Mutating a nanobody against a bacterial plasmid stabilization protein

The nanobody covered a mostly helical surface of its target, a bacterial plasmid stabilization protein, along with a strand near the target's N-terminus. This surface combined a hydrophobic patch with charged and polar side chains. All structures and binding outcomes here were computed, not measured.

Target: MQIYFTENFKKKFNKLPGKIQDKFEKRLDMFIKTPSHPFLKVHPLRGNLIGYRAFSVTGDYRVVYKLIDKNSAKFISIGTHAQVYE

Starting nanobody: QVQLVESGGGSVQAGGSLRLSCAASGNSDFLNAMGWFRQGPGKEREGVASIRTGDGSTYYTDSVKGRFTISQDNAKNTIYLQMNSLKPEDTAMYFCAGRYSKSEGLLDPSFWVYWGRGTQVTVSS

Structure prediction before any mutation:
């Protein structure tokens, strides 16, 4: 799985606590190898975010992404549930 | 994804100098830290030097302070290790590493995610 990061994702990521950034790196490795891994809790989004998906990093933290094709994903945002769904 | 390619290894006499390079490609413009690690014969991999790509802060293990200098060229996504006053105990496979996280552990191999294949440095007495 190839991953592309938007500027919004990079900005939000760089503001996260270092502990959360570390957890993201572990989950990114998991996502690249096994996008459907149960620990990721991948699910489609609704409403204004229809066509996007999310996976869990740790606790309340989520990554919002969109599949570009079968081998590529674009990461749009990262943050708490309230932050990424607003 | 991120790929790291080291170059500049070789053999030198004690007291000599070498300059290592590591070129990053892929999503490398997002790496928040890069560094150099080494593994000598029969030894564990250890941190040598690292740099935070954003602010240029550098970190060195005690045994190389004053002799080794890490630097970066962000336009080329490349880091360098200038190694002066080389000693036989510096003989090792040298690895370039990268990470997205800005957390601590900048000389601890267990905190690093992306690794190059390594370049050999051999220092003869």
């Amino acid at each position: 799985m190839q991953i592309y990061f938007t500027e919004n994702f990079k900005k939000k990521f760089n503001k996260l606590p270092g502990k959360i950034q570390d957890k993201f790196e572990k989950r990114l490795d998991m996502f690249i190898k096994t996008p459907s891994h149960p620990f990721l809790k991948v699910h489609p989004l609704r409403g204004n975010l229809i066509g996007y998906r999310a996976f869990s990093v740790t606790g309340d933290y989520r990554v919002v992404y969109k599949l570009i094709d079968k081998n590529s994903a674009k990461f749009i945002s990262i943050g708490t549930h309230a932050q990424v769904y607003e | 994804q991120v790929q790291l390619v080291e170059s500049g290894g070789g053999s030198v006499q004690a007291g000599g100098s070498l300059r290592l390079s590591c070129a990053a490609s892929g999503n490398s413009d997002f790496l928040n830290a890069m560094g150099w690690f080494r593994q000598g014969p029969g030894k564990e991999r250890e941190g040598v030097a690292s740099i935070r790509t954003g602010d240029g802060s550098t970190y060195y293990t005690d045994s190389v302070k004053g002799r080794f200098t890490i630097s970066q060229d962000n336009a080329k996504n490349t880091i360098y290790l200038q190694m002066n006053s080389l000693k036989p105990e510096d003989t090792a496979m040298y690895f370039c590493a990268g990470r997205y996280s800005k957390s601590e552990g900048l000389l601890d191999p267990s905190f690093w995610v992306y690794w190059g294949r390594g370049t050999q440095v051999t220092v003869s007495s």

Numbering runs sequentially along each chain, without an antibody numbering scheme. At the start, the binder's F30 in CDR1 and Y100 in CDR3 shared the patch formed by target F5, F9, F13 and L28. Nearby CDR1 residues met target K10 and N14, while CDR3 lay along target G18, Q21, D22 and E25. Each variant was made from the best design so far, called the template, and compared with it.

The E104D variant was a keeper, predicted to bind the target better. Neither glutamate nor the shorter aspartate made a lasting target contact from this CDR3 position. Elsewhere, binder Q1 gained a backbone hydrogen bond to target Q2, and binder K102 lost its hydrogen bond to the backbone of target N14. These shifts did not clearly explain the gain. E104D went into the template.

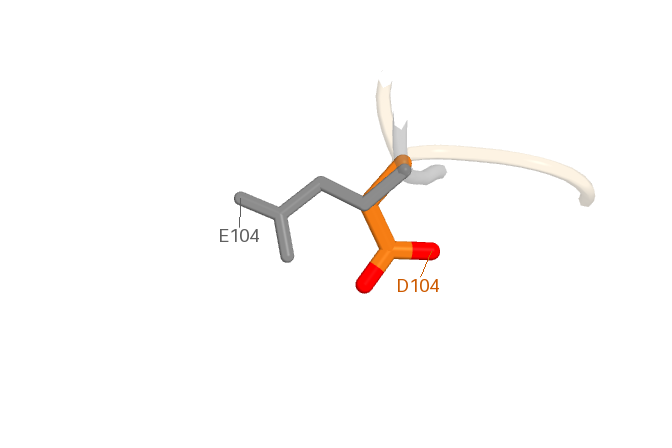
E104D, with the old side chain in gray and the new one in orange; target residues, blue in these close-ups, are too distant to be drawn here. In every panel, a dashed line is a polar contact in that particular model; the description keeps to bonds found in a majority of the models.

The predicted effect of V113S on binding was favorable. Valine in CDR3 had rested against target E25, whereas serine hydrogen-bonded to it. A carboxylate is a good partner for a hydroxyl and gains little from a hydrocarbon neighbor, which probably accounted for the improvement. The template now carried E104D+V113S.

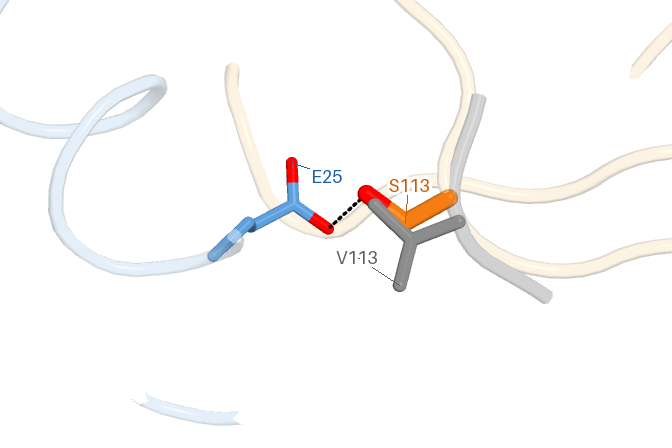
V113S beside target E25.

The K102S variant was expected to bind far more weakly than the template. The CDR3 lysine had lain against target N14 while its backbone hydrogen-bonded to target Q21. Serine lost both interactions and only grazed Q21. In this model, the loop seemed to have given up an anchor with nothing to replace it.

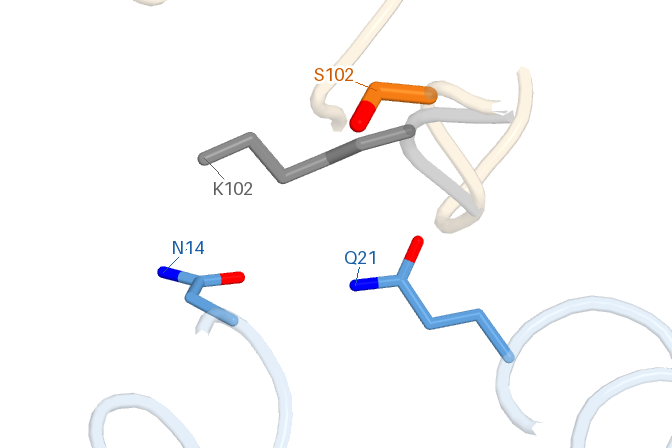
K102S with target N14 and Q21.

R52Y was evaluated next, and the computed call was unfavorable. Neither arginine nor tyrosine at this CDR2 position made a consistent target contact, but the salt bridge between binder R99 and target D22 disappeared. Any effect was presumably indirect, perhaps through the positioning of CDR3.

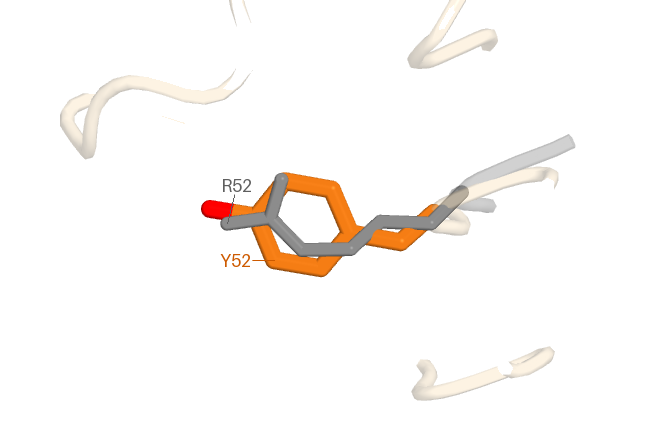
R52Y, with no target residue near enough to draw.

Judged against the template, the S101A variant's modelled hold on the target was looser. Alanine preserved this CDR3 residue's fit against target Q21 and D22 and its backbone hydrogen bond to target E25. Without the hydroxyl, however, it could not hydrogen-bond to D22, a likely reason for the loss. Binder D29 also came close to the like-charged target E7.

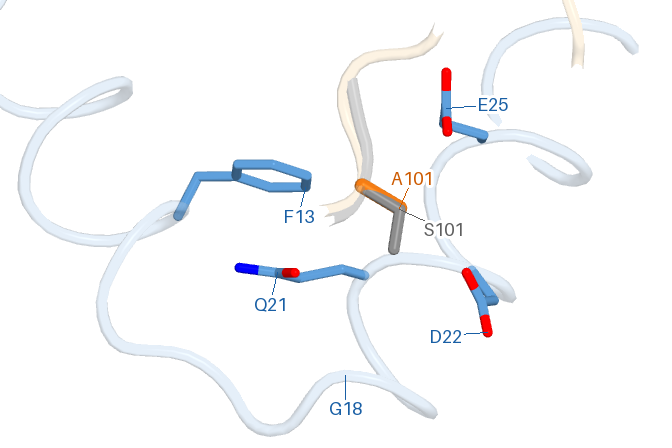
S101A among target F13, G18, Q21, D22 and E25.

The F111K variant brought no predicted gain or loss. Phenylalanine in CDR3 had only brushed target D22, and lysine formed a salt bridge with it. D22 already had binder R99, S101 and S103 as partners, so another may have added too little to repay the cost of stripping water from the charges. The template kept F111.

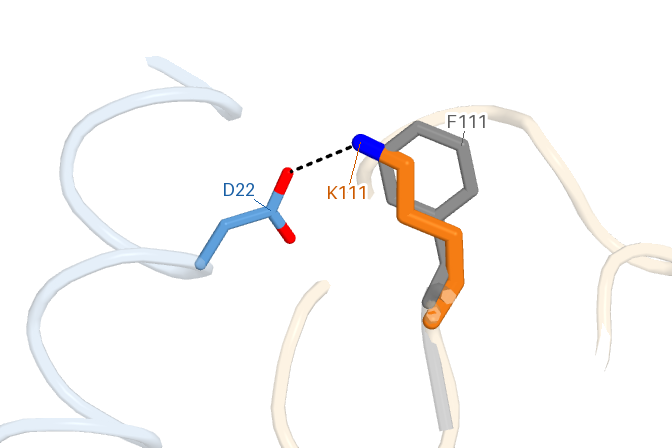
F111K beside target D22.

The computed effect of R99S on binding was severely detrimental. The CDR3 arginine's salt bridge to target D22 gave way to a serine hydrogen bond to target E25. The neighbors shifted too: binder S101 lost its backbone bond to E25 and bonded to the backbone of target G18, while binder K102 traded its snug contact with target N14 for a bond to that residue's backbone. Arginine's reach and charge apparently helped seat the whole loop.

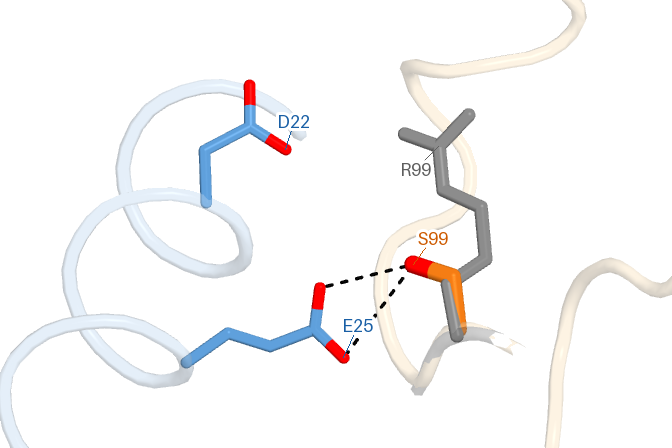
R99S with target D22 and E25.

The D29W variant was predicted to show much weaker binding than the template. Aspartate in CDR1 had formed a salt bridge with target K10, which tryptophan scarcely reached. A large neutral ring was evidently a poor substitute for the complementary charge.

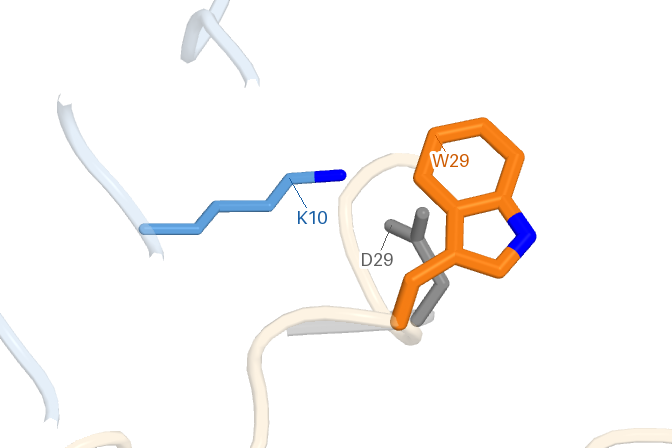
D29W beside target K10.

For F30V, the predicted verdict on binding was unfavorable. Phenylalanine had nestled against target F5, F9, K10 and F13, and the smaller valine no longer reached F9. Binder Y100 also lost touch with target F5, and binder K102 with target N14. Binder D29 pressed against K10 but approached the negative target E7, and binder S101 gained a bond to the backbone of target G18. Valine probably left the hydrophobic patch underfilled.

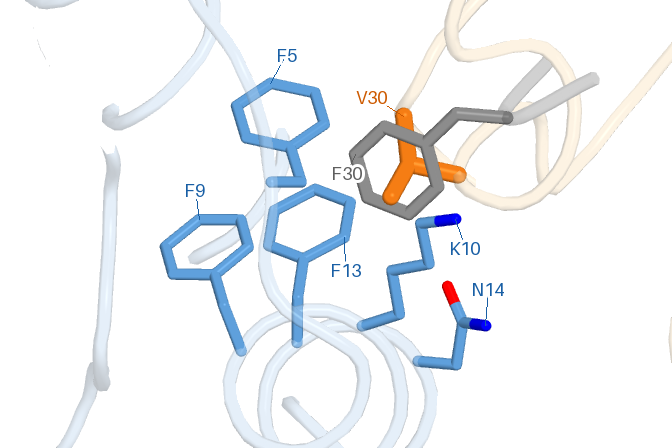
F30V with target F5, F9, K10, F13 and N14.

Compared with the template, the F30Y variant had a far looser predicted grip. Tyrosine hydrogen-bonded to the backbone of target F5 and stayed against F5 and K10, but lost the phenylalanine's contacts with F9 and F13. Binder N27 also came away from F5. Satisfying the added hydroxyl may have pulled the ring out of its hydrophobic seat, at a cost the new bond could not cover.

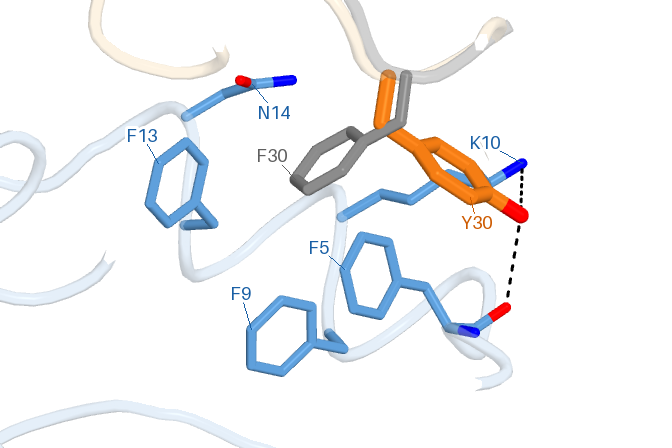
F30Y with target F5, F9, K10, F13 and N14.

The S101N variant was one to drop, expected to bind far worse. Serine had fitted closely against target Q21 and D22, with hydrogen bonds to D22 and E25. With asparagine, the complex could not be modelled reliably, so there were no new contacts to interpret. The larger amide may simply not have fitted.

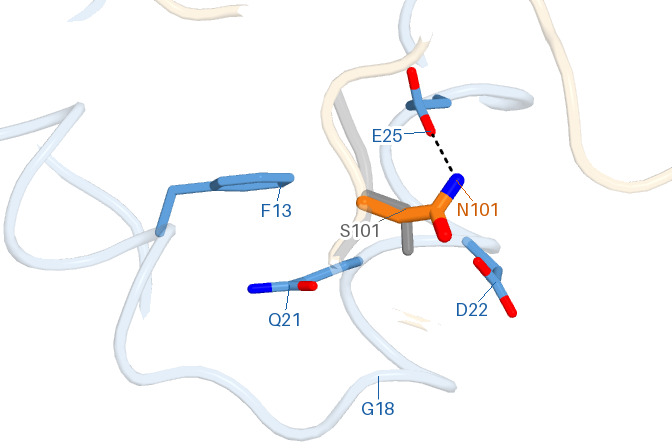
S101N with target F13, G18, Q21, D22 and E25.

The modelled effect of F30W on binding was favorable. Tryptophan retained the phenylalanine's contacts with target F5, F9, K10 and F13, although binder Y100 no longer touched F5. The larger ring plausibly covered the same patch more fully, without tyrosine's hydroxyl to accommodate. The template became E104D+V113S+F30W.

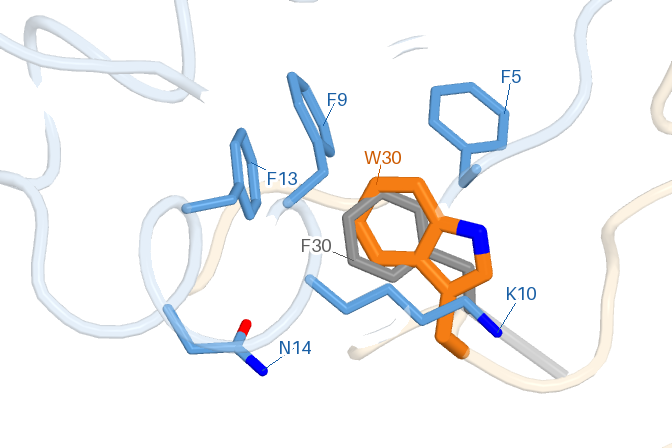
F30W with target F5, F9, K10, F13 and N14.

K102S, tried again on this template, was expected to bind on par with it. Serine again gave up the lysine's contact with target N14, but this time kept the backbone hydrogen bond to target Q21 and added another through its side chain. Taken together, the two results suggested that holding Q21 mattered more than lysine itself. F30W was the only difference between the backgrounds, so it may have steadied the pose enough to tolerate serine. K102 stayed.

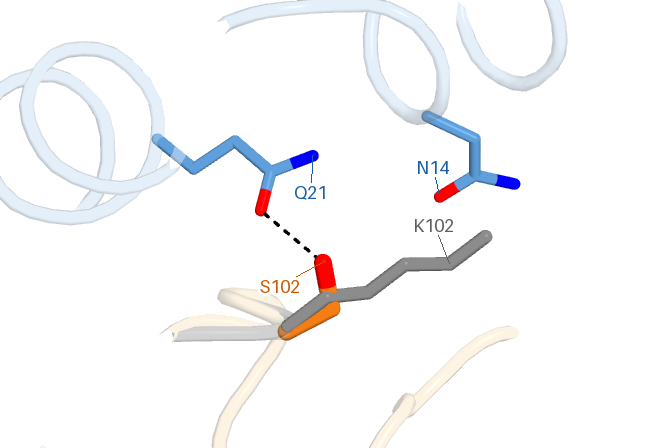
K102S on the W30 template, with target N14 and Q21.

S57R received an unfavorable call for predicted binding. Neither serine nor the longer, positively charged arginine engaged the target from this CDR2 position, and the contacts offered no explanation for the decline.

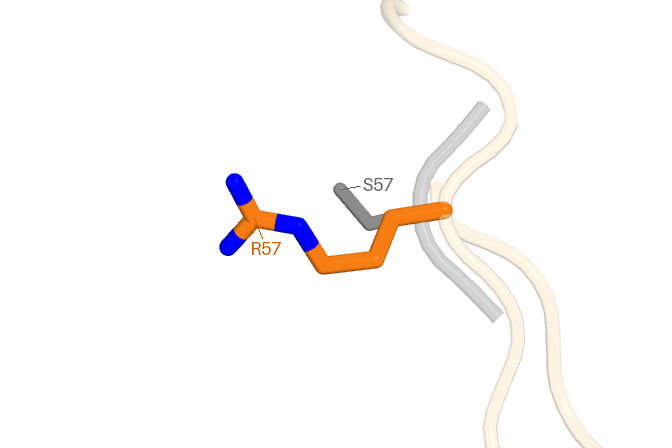
S57R, with no target residue within drawing range.

Against the template, the W112F variant's computed hold was looser. Neither ring had a persistent target contact, yet the salt bridge from binder R99 to target D22 was lost. The bulkier tryptophan may have braced CDR3 from within the nanobody.

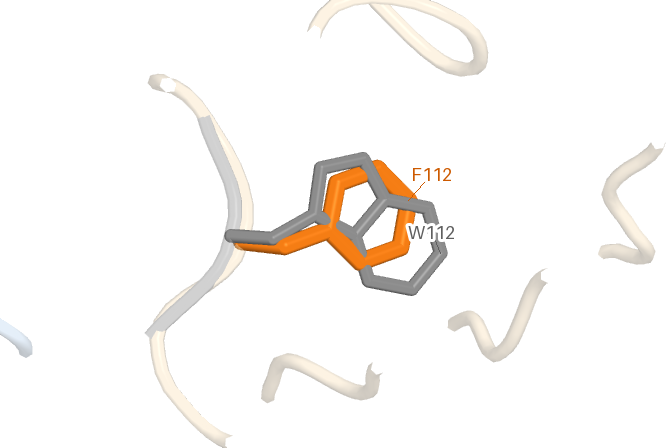
W112F, with no target residue close enough to show.

The W30R variant was a drop, with far worse predicted binding. Tryptophan had covered target F5, F9, K10 and F13, whereas arginine yielded no trustworthy bound structure. A positive charge would be expected to sit badly among phenylalanines and next to a lysine, though no modelled contacts could confirm this.

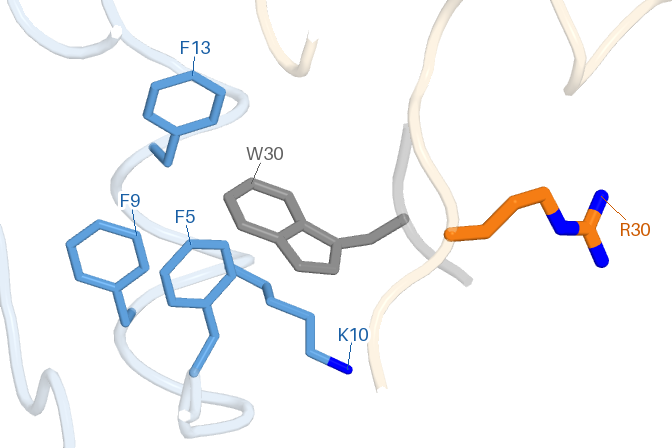
W30R with target F5, F9, K10 and F13.

The predicted effect of N32Y on binding was detrimental. Asparagine in CDR1 had hydrogen-bonded to target N14, and tyrosine found no steady partner. Binder R99 lost its salt bridge to target D22, and binder K102 no longer lay against N14. New hydrogen bonds to the target backbone, from binder S101 to G18 and from K102 to N14 and L16, apparently did not compensate.

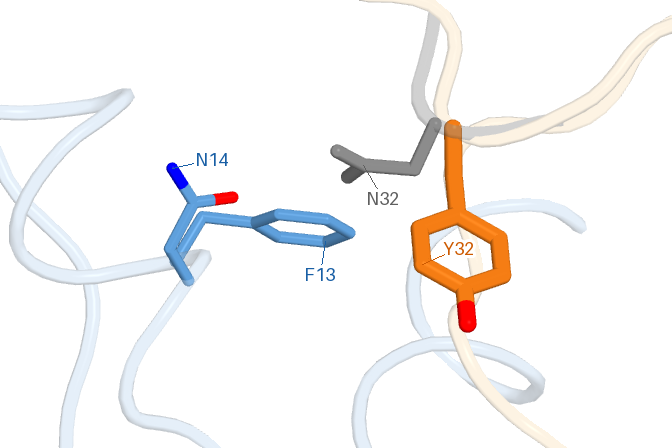
N32Y near target F13 and N14.

The N32T variant was also expected to bind more weakly than the template. Threonine, though small and polar, likewise failed to keep the hydrogen bond to target N14. Again the bridge from binder R99 to target D22 vanished, and binder K102 switched from resting on N14 to bonding with its backbone. Since both a large and a small replacement fared worse, the asparagine amide's reach and geometry were probably what counted.

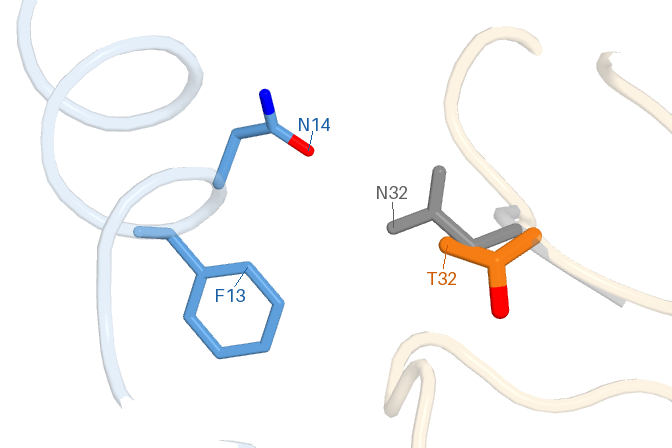
N32T near target F13 and N14.

For S101T, the computed call on binding was unfavorable. Threonine kept serine's contacts, including the hydrogen bonds to target D22 and E25, and also leaned against E25. However, binder R99 lost its bridge to D22, binder S103 swapped its close fit on target G18 for a bond to that residue's backbone, and binder K102 gained a bond to the backbone of target N14. The extra methyl probably nudged the loop. Together with alanine and asparagine, this pointed to a site needing both a hydroxyl and minimal bulk.

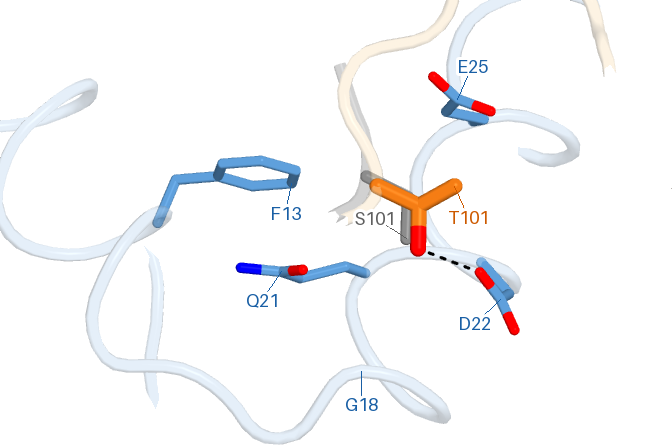
S101T among target F13, G18, Q21, D22 and E25.

The best design overall was E104D+V113S+F30W, with a confidently modelled interface and far better predicted binding than the starting nanobody.

Final nanobody: QVQLVESGGGSVQAGGSLRLSCAASGNSDWLNAMGWFRQGPGKEREGVASIRTGDGSTYYTDSVKGRFTISQDNAKNTIYLQMNSLKPEDTAMYFCAGRYSKSDGLLDPSFWSYWGRGTQVTVSS

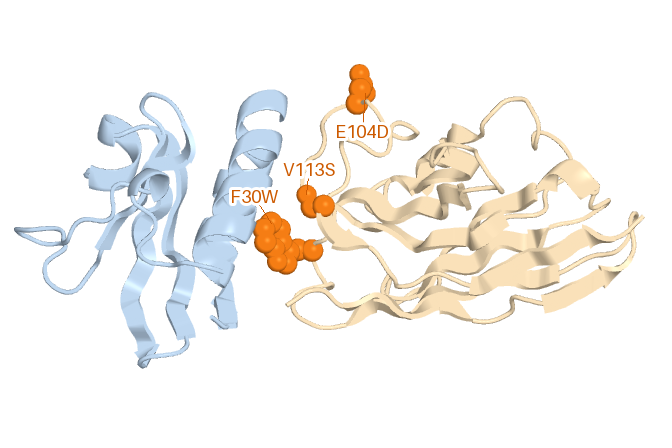
The final complex, with the target in pale blue, the binder in pale orange and the side chains that differ from the start as orange spheres.

For this target, the predictions favored a large aromatic ring at binder position 30, preferably tryptophan, over target F5, F9, K10 and F13. Smaller, hydroxyl-bearing or positively charged replacements fared worse. Around it, they favored a negative charge at binder 29 for target K10 and asparagine at binder 32 for target N14. Binder Y100 covered target F13, E25 and L28, and binder N27 bonded to the backbone of target I3, although neither was tested by mutation.

Along the acidic stretch, the models preferred arginine at binder 99 and serine at 101 for target D22, serine at 113 for target E25, and a residue at 102 that kept hold of target Q21, most dependably lysine. They also favored aspartate at binder 104, for unclear reasons. The changes they argued against were added bulk at 101 and anything that disturbed the bridge from binder R99 to target D22. Every variant that lost it was predicted to bind worse, even when the mutated residue, such as binder R52 or W112, had no steady contact with the target.